# Fitting a helical minibinder to ribosomal protein uL24

An aspartate, flanked across the surface by lysines, marks one face of uL24, a protein of the bacterial large ribosomal subunit. That face was the target for a 78-residue minibinder. Every structure and outcome here was computed, and none was confirmed by experiment.

Target sequence: MSNMKLKKGDIVMVIAGKEKGKTAKIVRVLRDENRVLLDGLNLVKRHRRADRQGKKGQIVDLPQPLHASNVMIVDPKSGKPSRIKITRGKDGARERVAVKSGEKIK

Starting binder: DGMIYVFMKMYNQIYERIKKKGFKNLSKEEKEYILYELKDLEQMSKEEIKKHPKDKKLVKMYRKLIRKIRKLMKRVRQ

In silico complex, binder last:
């Protein structure tokens, strides 16, 4: 099983592929596939078929999943990509932190 | 806090995507998605202001970004 540390709502930078260098918010994590959907990136146009009631077909932009290895969390302090480390907070709860700065990632 | 610069970058990415296509060439569906992205970025910026209400310089930066976001949304709706 992959050790997925990314969550919906995380701001990430794409580090490989055609969207390399771009930043986006995660809208869904696909844990079984070790993939993420990013808002506004890796969009593919889909032609939505008209229904039986005669509504006109639509062209919509749908994000395509990216493998988690192709993105890194954005360190909220520096604004740069960082690895994620799991630590224990003062109350013993698991916390995610950006390794580069030690800043907590909510 | 570096998130202001990250949000400015996200704003610029949206703006450049619009410019590359052309404002007049956006379909209804493309406009709706862009407006969704801009509204989300505006809301995240407002939340950052609430986290740092005493940092007047940072609050001013977020407010400027919010004004840019709202202006772009208005232009997209046209």
């Amino acid at each position: 099983m992959s050790n997925m540390k990314l969550k919906k709502g995380d701001i990430v930078m794409v580090i490989a592929g055609k969207e390399k260098g771009k930043t986006a918010k995660i809208v869904r994590v696909l844990r079984d596939e070790n993939r993420v959907l990013l808002d506004g990136l890796n969009l593919v146009k889909r032609h939505r078929r008209a229904d039986r009631q005669g509504k006109k077909g639509q062209i919509v932009d749908l994000p395509q999943p990216l493998h988690a290895s192709n993105v890194m969390i954005v360190d909220p302090k520096s604004g740069k990509p960082s690895r994620i480390k799991i630590t224990r907070g003062k109350d013993g709860a698991r916390e995610r932190v950006a390794v580069k700065s030690g800043e907590k990632i909510k | 806090d570096g998130m202001i610069y990250v949000f400015m970058k996200m704003y610029n990415q949206i703006y450049e995507r619009i410019k590359k296509k052309g404002f007049k060439n956006l379909s209804k569906e493309e406009k709706e998605y862009i407006l969704y992205e801009l509204k989300d970025l505006e809301q995240m910026s407002k939340e950052e202001i609430k986290k740092h209400p005493k940092d007047k310089k940072l609050v001013k930066m977020y407010r400027k970004l919010i004004r840019k976001i709202r202006k772009l949304m208005k232009r997209v709706r046209q």

The aspartate was the target's Asp39. In the starting model, the binder's second helix offered it a hydrogen bond from Tyr33 but also placed two acids, Glu37 and Asp40, nearby. The first helix lay across the target's strands at Ile11 and Thr23. Each variant was built from, and compared with, the best design so far, called the template.

## The first helix and the target's strands

Q13D/E37H was expected to weaken binding. The binder's Gln13 had rested against target Lys22 and hydrogen-bonded to the backbone of Thr23, a reach the shorter aspartate may have lacked. Histidine removed an acid near target Asp39, but the variant had no reliable placement, and neither change could be blamed alone.

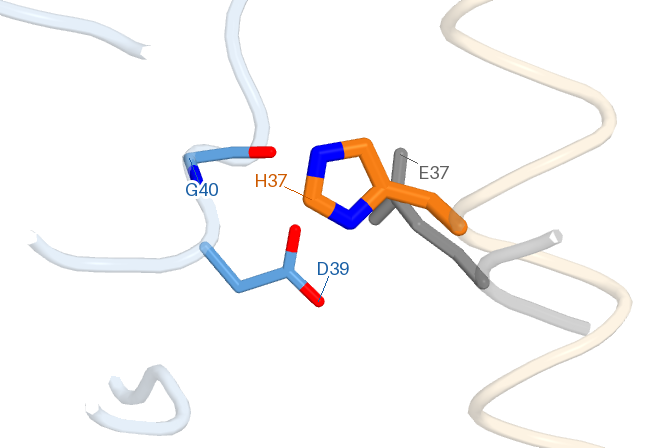
E37H, with the old side chain in gray, the new one in orange, and target Asp39 and Gly40 in blue. Throughout, dashed lines are the polar contacts of just the one model drawn; the text counts only contacts that most of the models share.

G2Q/Q13Y was predicted to bind far less avidly than the template. The binder's Gly2 had made a backbone hydrogen bond with target Lys77. Extra bulk there or at position 13 may have disturbed the helix, though the modelled complex was too uncertain to tell.

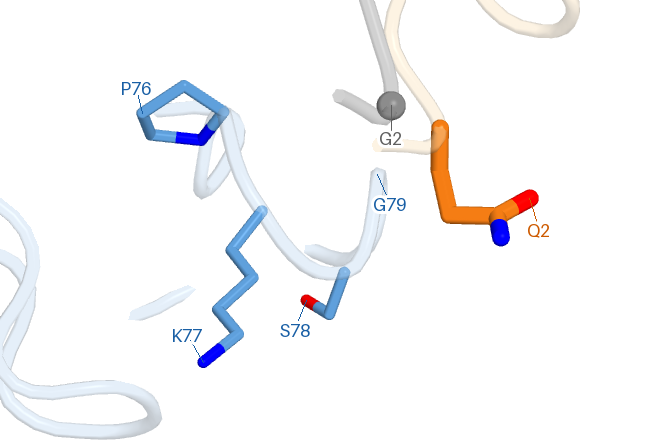
G2Q beside the target's Pro76, Lys77, Ser78 and Gly79.

With K9R/Y36R, the binder outperformed the template in prediction, and both changes were kept. Its Lys9 had leaned on target Thr23 and hydrogen-bonded to the backbone of Gly21, whereas arginine, with more hydrogen-bond donors, bonded to Thr23. Binder Tyr36 had only grazed target Val27 and Asp39, and its replacement found no stable partner in this model, so the source of the gain was unclear.

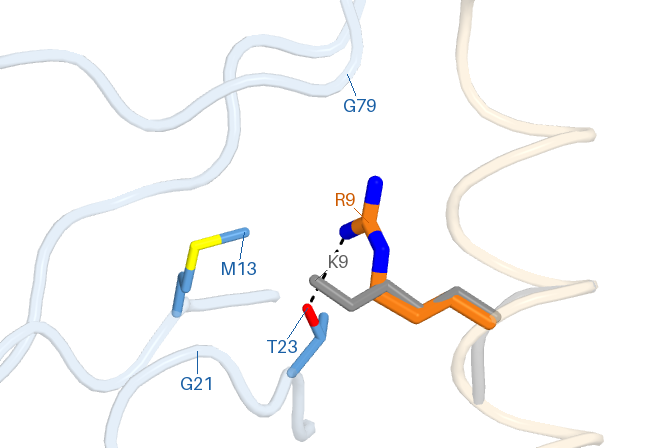
K9R among the target's Met13, Gly21, Thr23 and Gly79.

D1N/K39E was expected to improve binding and became the template. The binder's first residue went from brushing target Lys77 to brushing Pro76 as well, while its position 39 had no lasting contact before or after. These contacts did not explain the improvement.

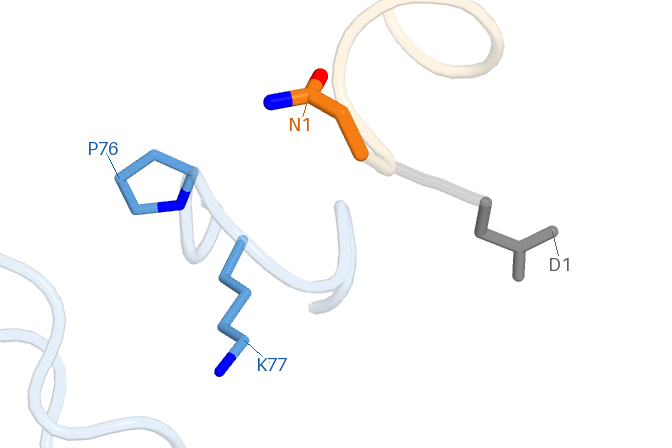
D1N near target Pro76 and Lys77, with the old binder overlaid on the new pose.

N1D/M10F was predicted to bind much less avidly. The binder's Met10 had nestled against target Ile11, Thr23 and Ala24, where a rigid ring may fit less easily than a flexible chain. That remained an inference, since no dependable pose emerged and the lightly engaged first residue had also reverted.

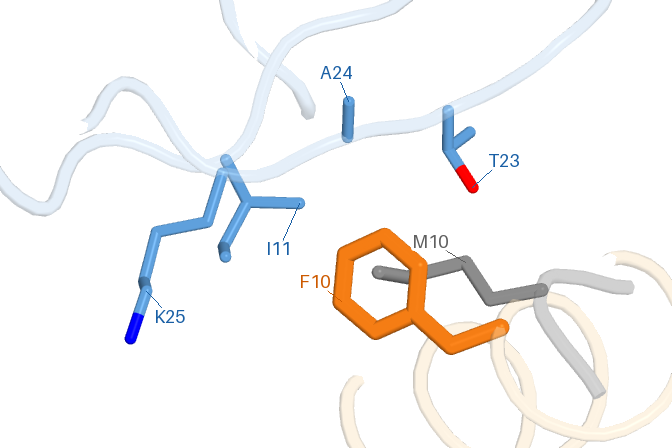
M10F with the target's Ile11, Thr23, Ala24 and Lys25.

## Around the target's Asp39 loop

With R17Q/E29D, the modelled binder underperformed the template. Its residue 17 stayed against target Leu43 but moved its hydrogen bond from the backbone of Gly40 to that of Leu43. Shortening binder Glu29 reduced its packing on target Gln58 and Val60 to a faint touch on Val60. Contacts shifted elsewhere too, including the loss of binder Met3 against target Ile11, leaving no single culprit.

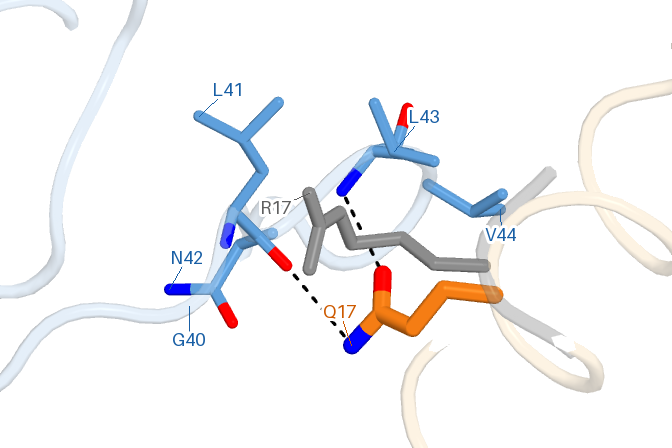
R17Q alongside target residues Gly40 through Val44.

R36Y was expected to weaken binding sharply. In the current template, binder Arg36 had formed a salt bridge with target Asp39, which the restored tyrosine hardly reached. The bridge from binder Glu30 to target Lys45 disappeared as well. This lone reversal suggested that a positive charge facing the aspartate was valuable.

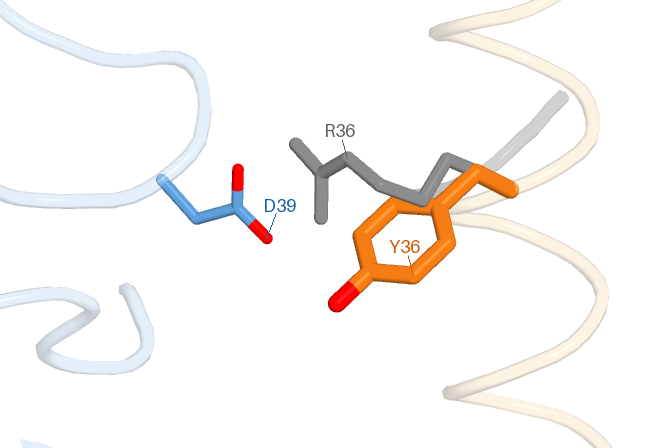
R36Y opposite the target's Asp39.

The Y33F variant was predicted to bind less avidly than the template. Binder Tyr33 had hydrogen-bonded to target Asp39 and the backbone of Gly40 while lying against Gly40 and Leu43. Phenylalanine kept only the Gly40 packing, and the binder's salt bridge to target Lys45 was again lost. The hydroxyl probably helped to hold the helix in position.

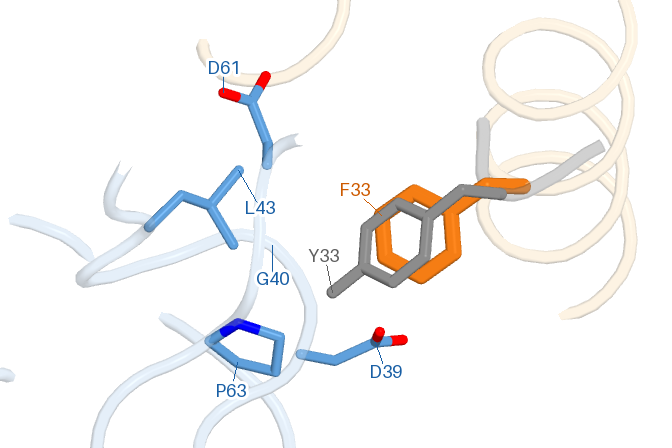
Y33F among the target's Asp39, Gly40, Leu43, Asp61 and Pro63.

With E37Q, the binder outperformed the template in prediction and replaced it. Its Glu37 had pressed a negative charge against target Asp39. Glutamine, similar in size but neutral, preserved the packing and presumably relieved the repulsion. Binder Tyr33 also gained contact with target Asp61, while binder Met44 left target Ile11.

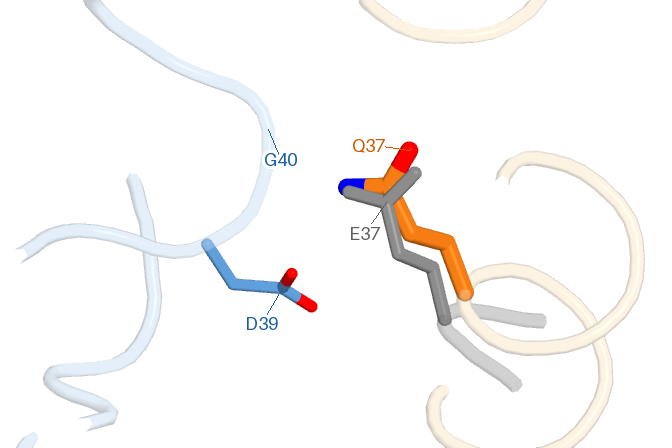
E37Q beside the target's Asp39 and Gly40.

## Polar contacts along both helices

Q13N was expected to weaken binding greatly. Asparagine carries the same amide as glutamine on a chain one carbon shorter. It lost the hydrogen bond to the backbone of target Thr23 and scarcely met Lys22, suggesting that reach mattered here. Binder Lys51 also ended up near the like-charged target Lys106.

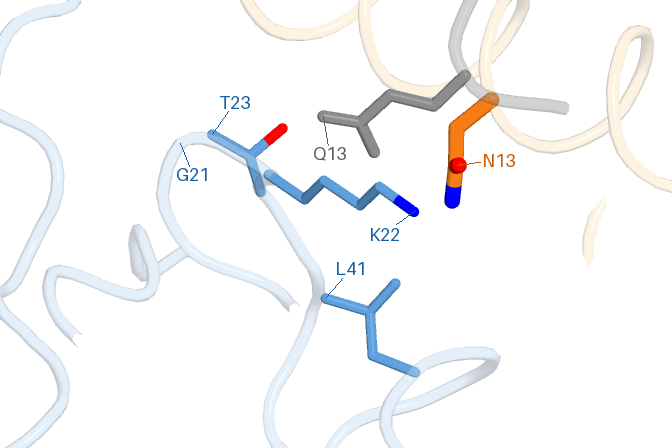
Q13N with the target's Gly21, Lys22, Thr23 and Leu41.

E30K/D40M was predicted to bind far less avidly. Binder Glu30 and Asp40 had bridged to target Lys45 and Lys25, respectively, although each also sat near a target acid. The new lysine paired with target Asp61 instead, and methionine merely lay against Lys25. Binder Arg36 lost its bridge too, so the new pairing apparently could not repay the losses.

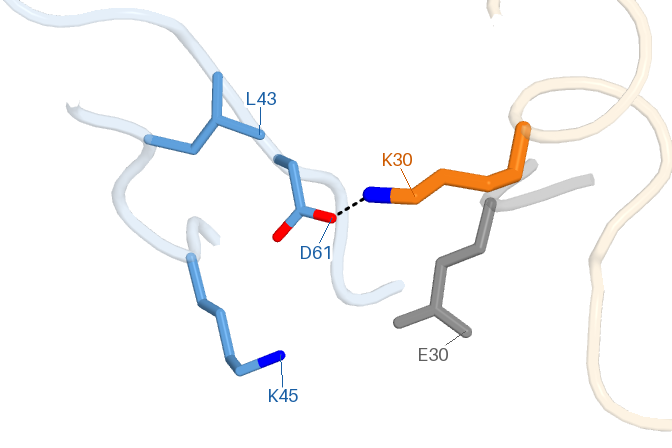
E30K near the target's Leu43, Lys45 and Asp61.

## The surface around target Val74 and Thr23

With V6W, the modelled binder fell far short of the template. Its Val6 had fitted against target Val74 and Gly79. Tryptophan left the binder without a convincing docked position, plausibly because the large ring had no room.

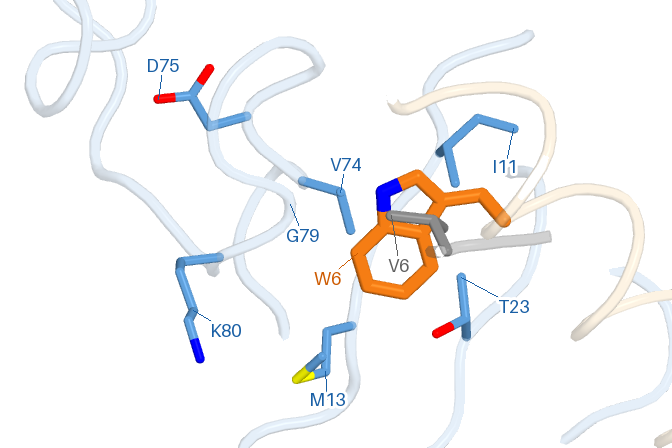
V6W amid target residues including Ile11, Met13, Thr23, Val74 and Gly79.

V6A was expected to improve binding and was carried forward. Alanine itself only skimmed target Ile11, Thr23 and Val74. However, binder Gly2 and Met3 gained backbone hydrogen bonds to target Pro76, and Met3 settled against target Val74. A smaller side chain seemed to let the end of the helix sit closer, consistent with the tryptophan result.

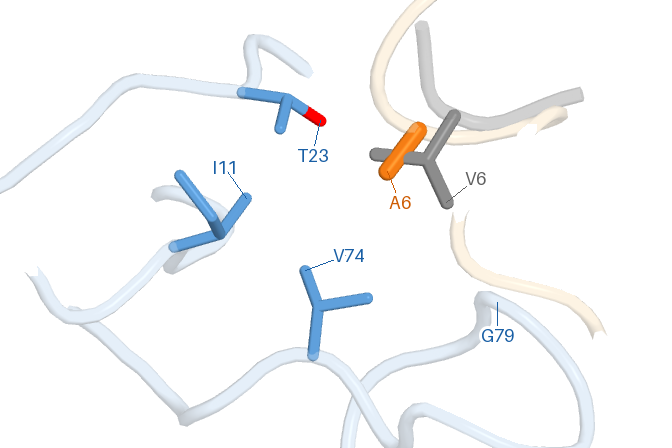
V6A facing the target's Ile11, Thr23, Val74 and Gly79.

R9N was predicted to bind about as well as the template, which stayed in place. Binder Arg9 had hydrogen-bonded to target Thr23 and the backbone of Gly79. Asparagine bonded to and rested on Thr23 and took the backbone of Gly21 as its other partner, apparently an even trade.

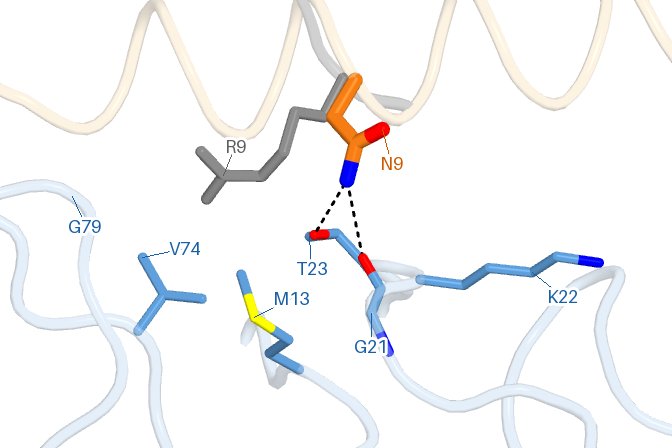
R9N with target residues including Gly21, Thr23 and Gly79.

With M10F/E30N, the binder underperformed the template by a wide margin in prediction. Phenylalanine exchanged methionine's fit on target Ile11, Thr23 and Ala24 for glancing contact with Thr23 and Asp39. Asparagine gave up the salt bridge to target Lys45. Both variants containing M10F thus fared poorly, but neither isolated it.

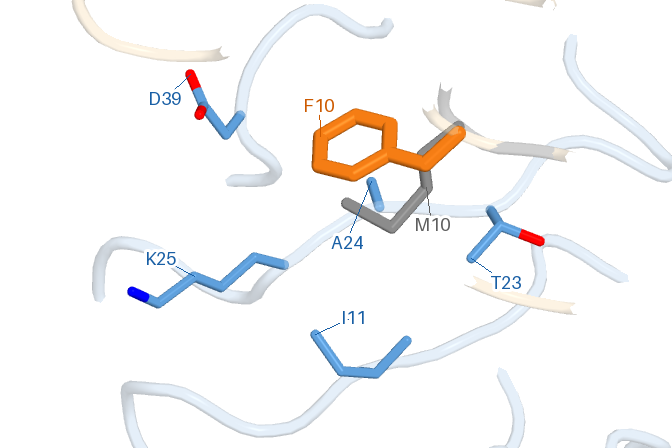
M10F near the target's Ile11, Thr23, Ala24, Lys25 and Asp39.

R9Q/Q37M was expected to leave binding roughly as it was, and was not adopted. Like asparagine, glutamine at binder position 9 hydrogen-bonded to target Thr23 and the backbone of Gly21. Methionine lay against target Asp39 and Gly40, and binder Arg17 gained a salt bridge to target Asp61. Position 37 may have needed a neutral, flexible chain more than an amide.

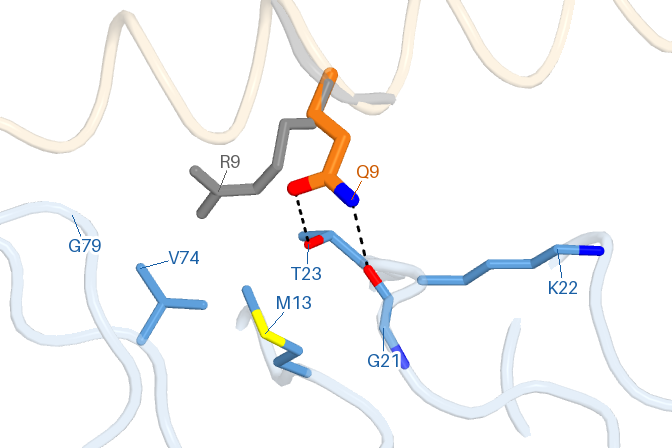
R9Q beside target residues including Gly21, Lys22 and Thr23.

R9V/Q13E was predicted to bind much less avidly, with no trustworthy pose to inspect. Valine's side chain cannot make arginine's hydrogen bonds. Glutamate matches glutamine's length but lacks its donor group for the backbone of target Thr23. Either loss could have been responsible.

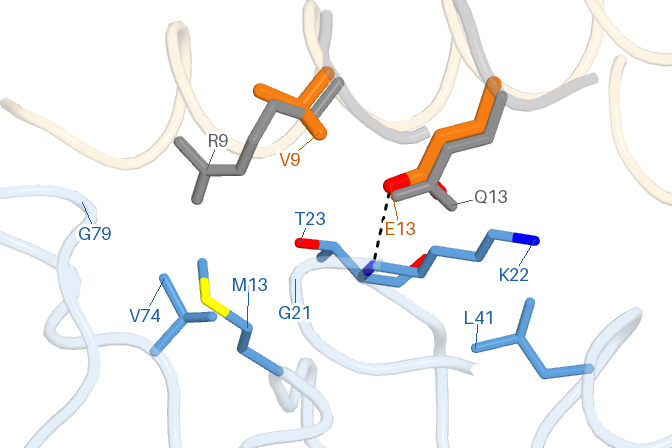
R9V and Q13E with target residues including Gly21, Lys22, Thr23 and Gly79.

## The target's Lys25 and Lys45

With E30K/D40A, the modelled binder did far worse than the template. Its Lys30 again paired with target Asp61 in place of the bridge to Lys45, and alanine hardly reached target Lys25. Binder Arg36 lost its bridge to target Asp39, while binder Tyr33 and Met44 lost packing. Since both E30K variants also removed Asp40, the costs of the two changes could not be separated.

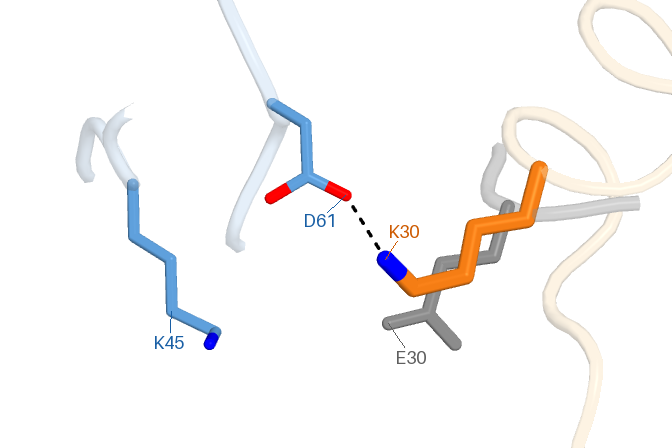
E30K with the target's Lys45 and Asp61.

## What this face of uL24 wants

The best design carried D1N/V6A/K9R/Y36R/E37Q/K39E. It was predicted to bind far better than the starting binder, with a confidently modelled interface.

Final binder: NGMIYAFMRMYNQIYERIKKKGFKNLSKEEKEYILRQLEDLEQMSKEEIKKHPKDKKLVKMYRKLIRKIRKLMKRVRQ

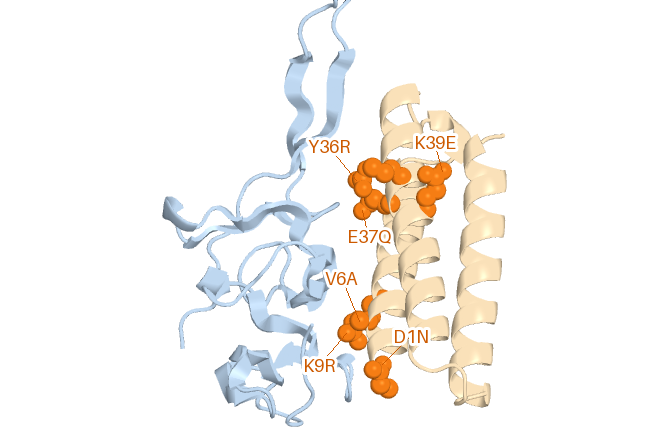
The final complex, with the target in pale blue, the binder in pale orange and the side chains that differ from the start as orange spheres.

On the binder's first helix, the predictions favored a small residue at position 6, with Gly2 and Met3 bonding to the backbone of the target's Pro76 loop. They favored glutamine at 13, apparently long enough to reach the backbone of target Thr23, and retained the flexible Met10 against target Ile11. Binder position 9 accepted several hydrogen-bond donors: arginine, asparagine or glutamine.

On the second helix, they favored surrounding target Asp39 with the hydroxyl of Tyr33, the positive charge of Arg36 and a neutral side chain such as glutamine at 37. Acids at binder positions 30 and 40 matched target Lys45 and Lys25.

Single changes argued against a bulky residue at 6, a shorter amide at 13, a missing hydroxyl at 33, tyrosine at 36 and an acid at 37. The predictions also disfavored phenylalanine at 10 and removal of the acids at 30 and 40, though that evidence came only from paired changes.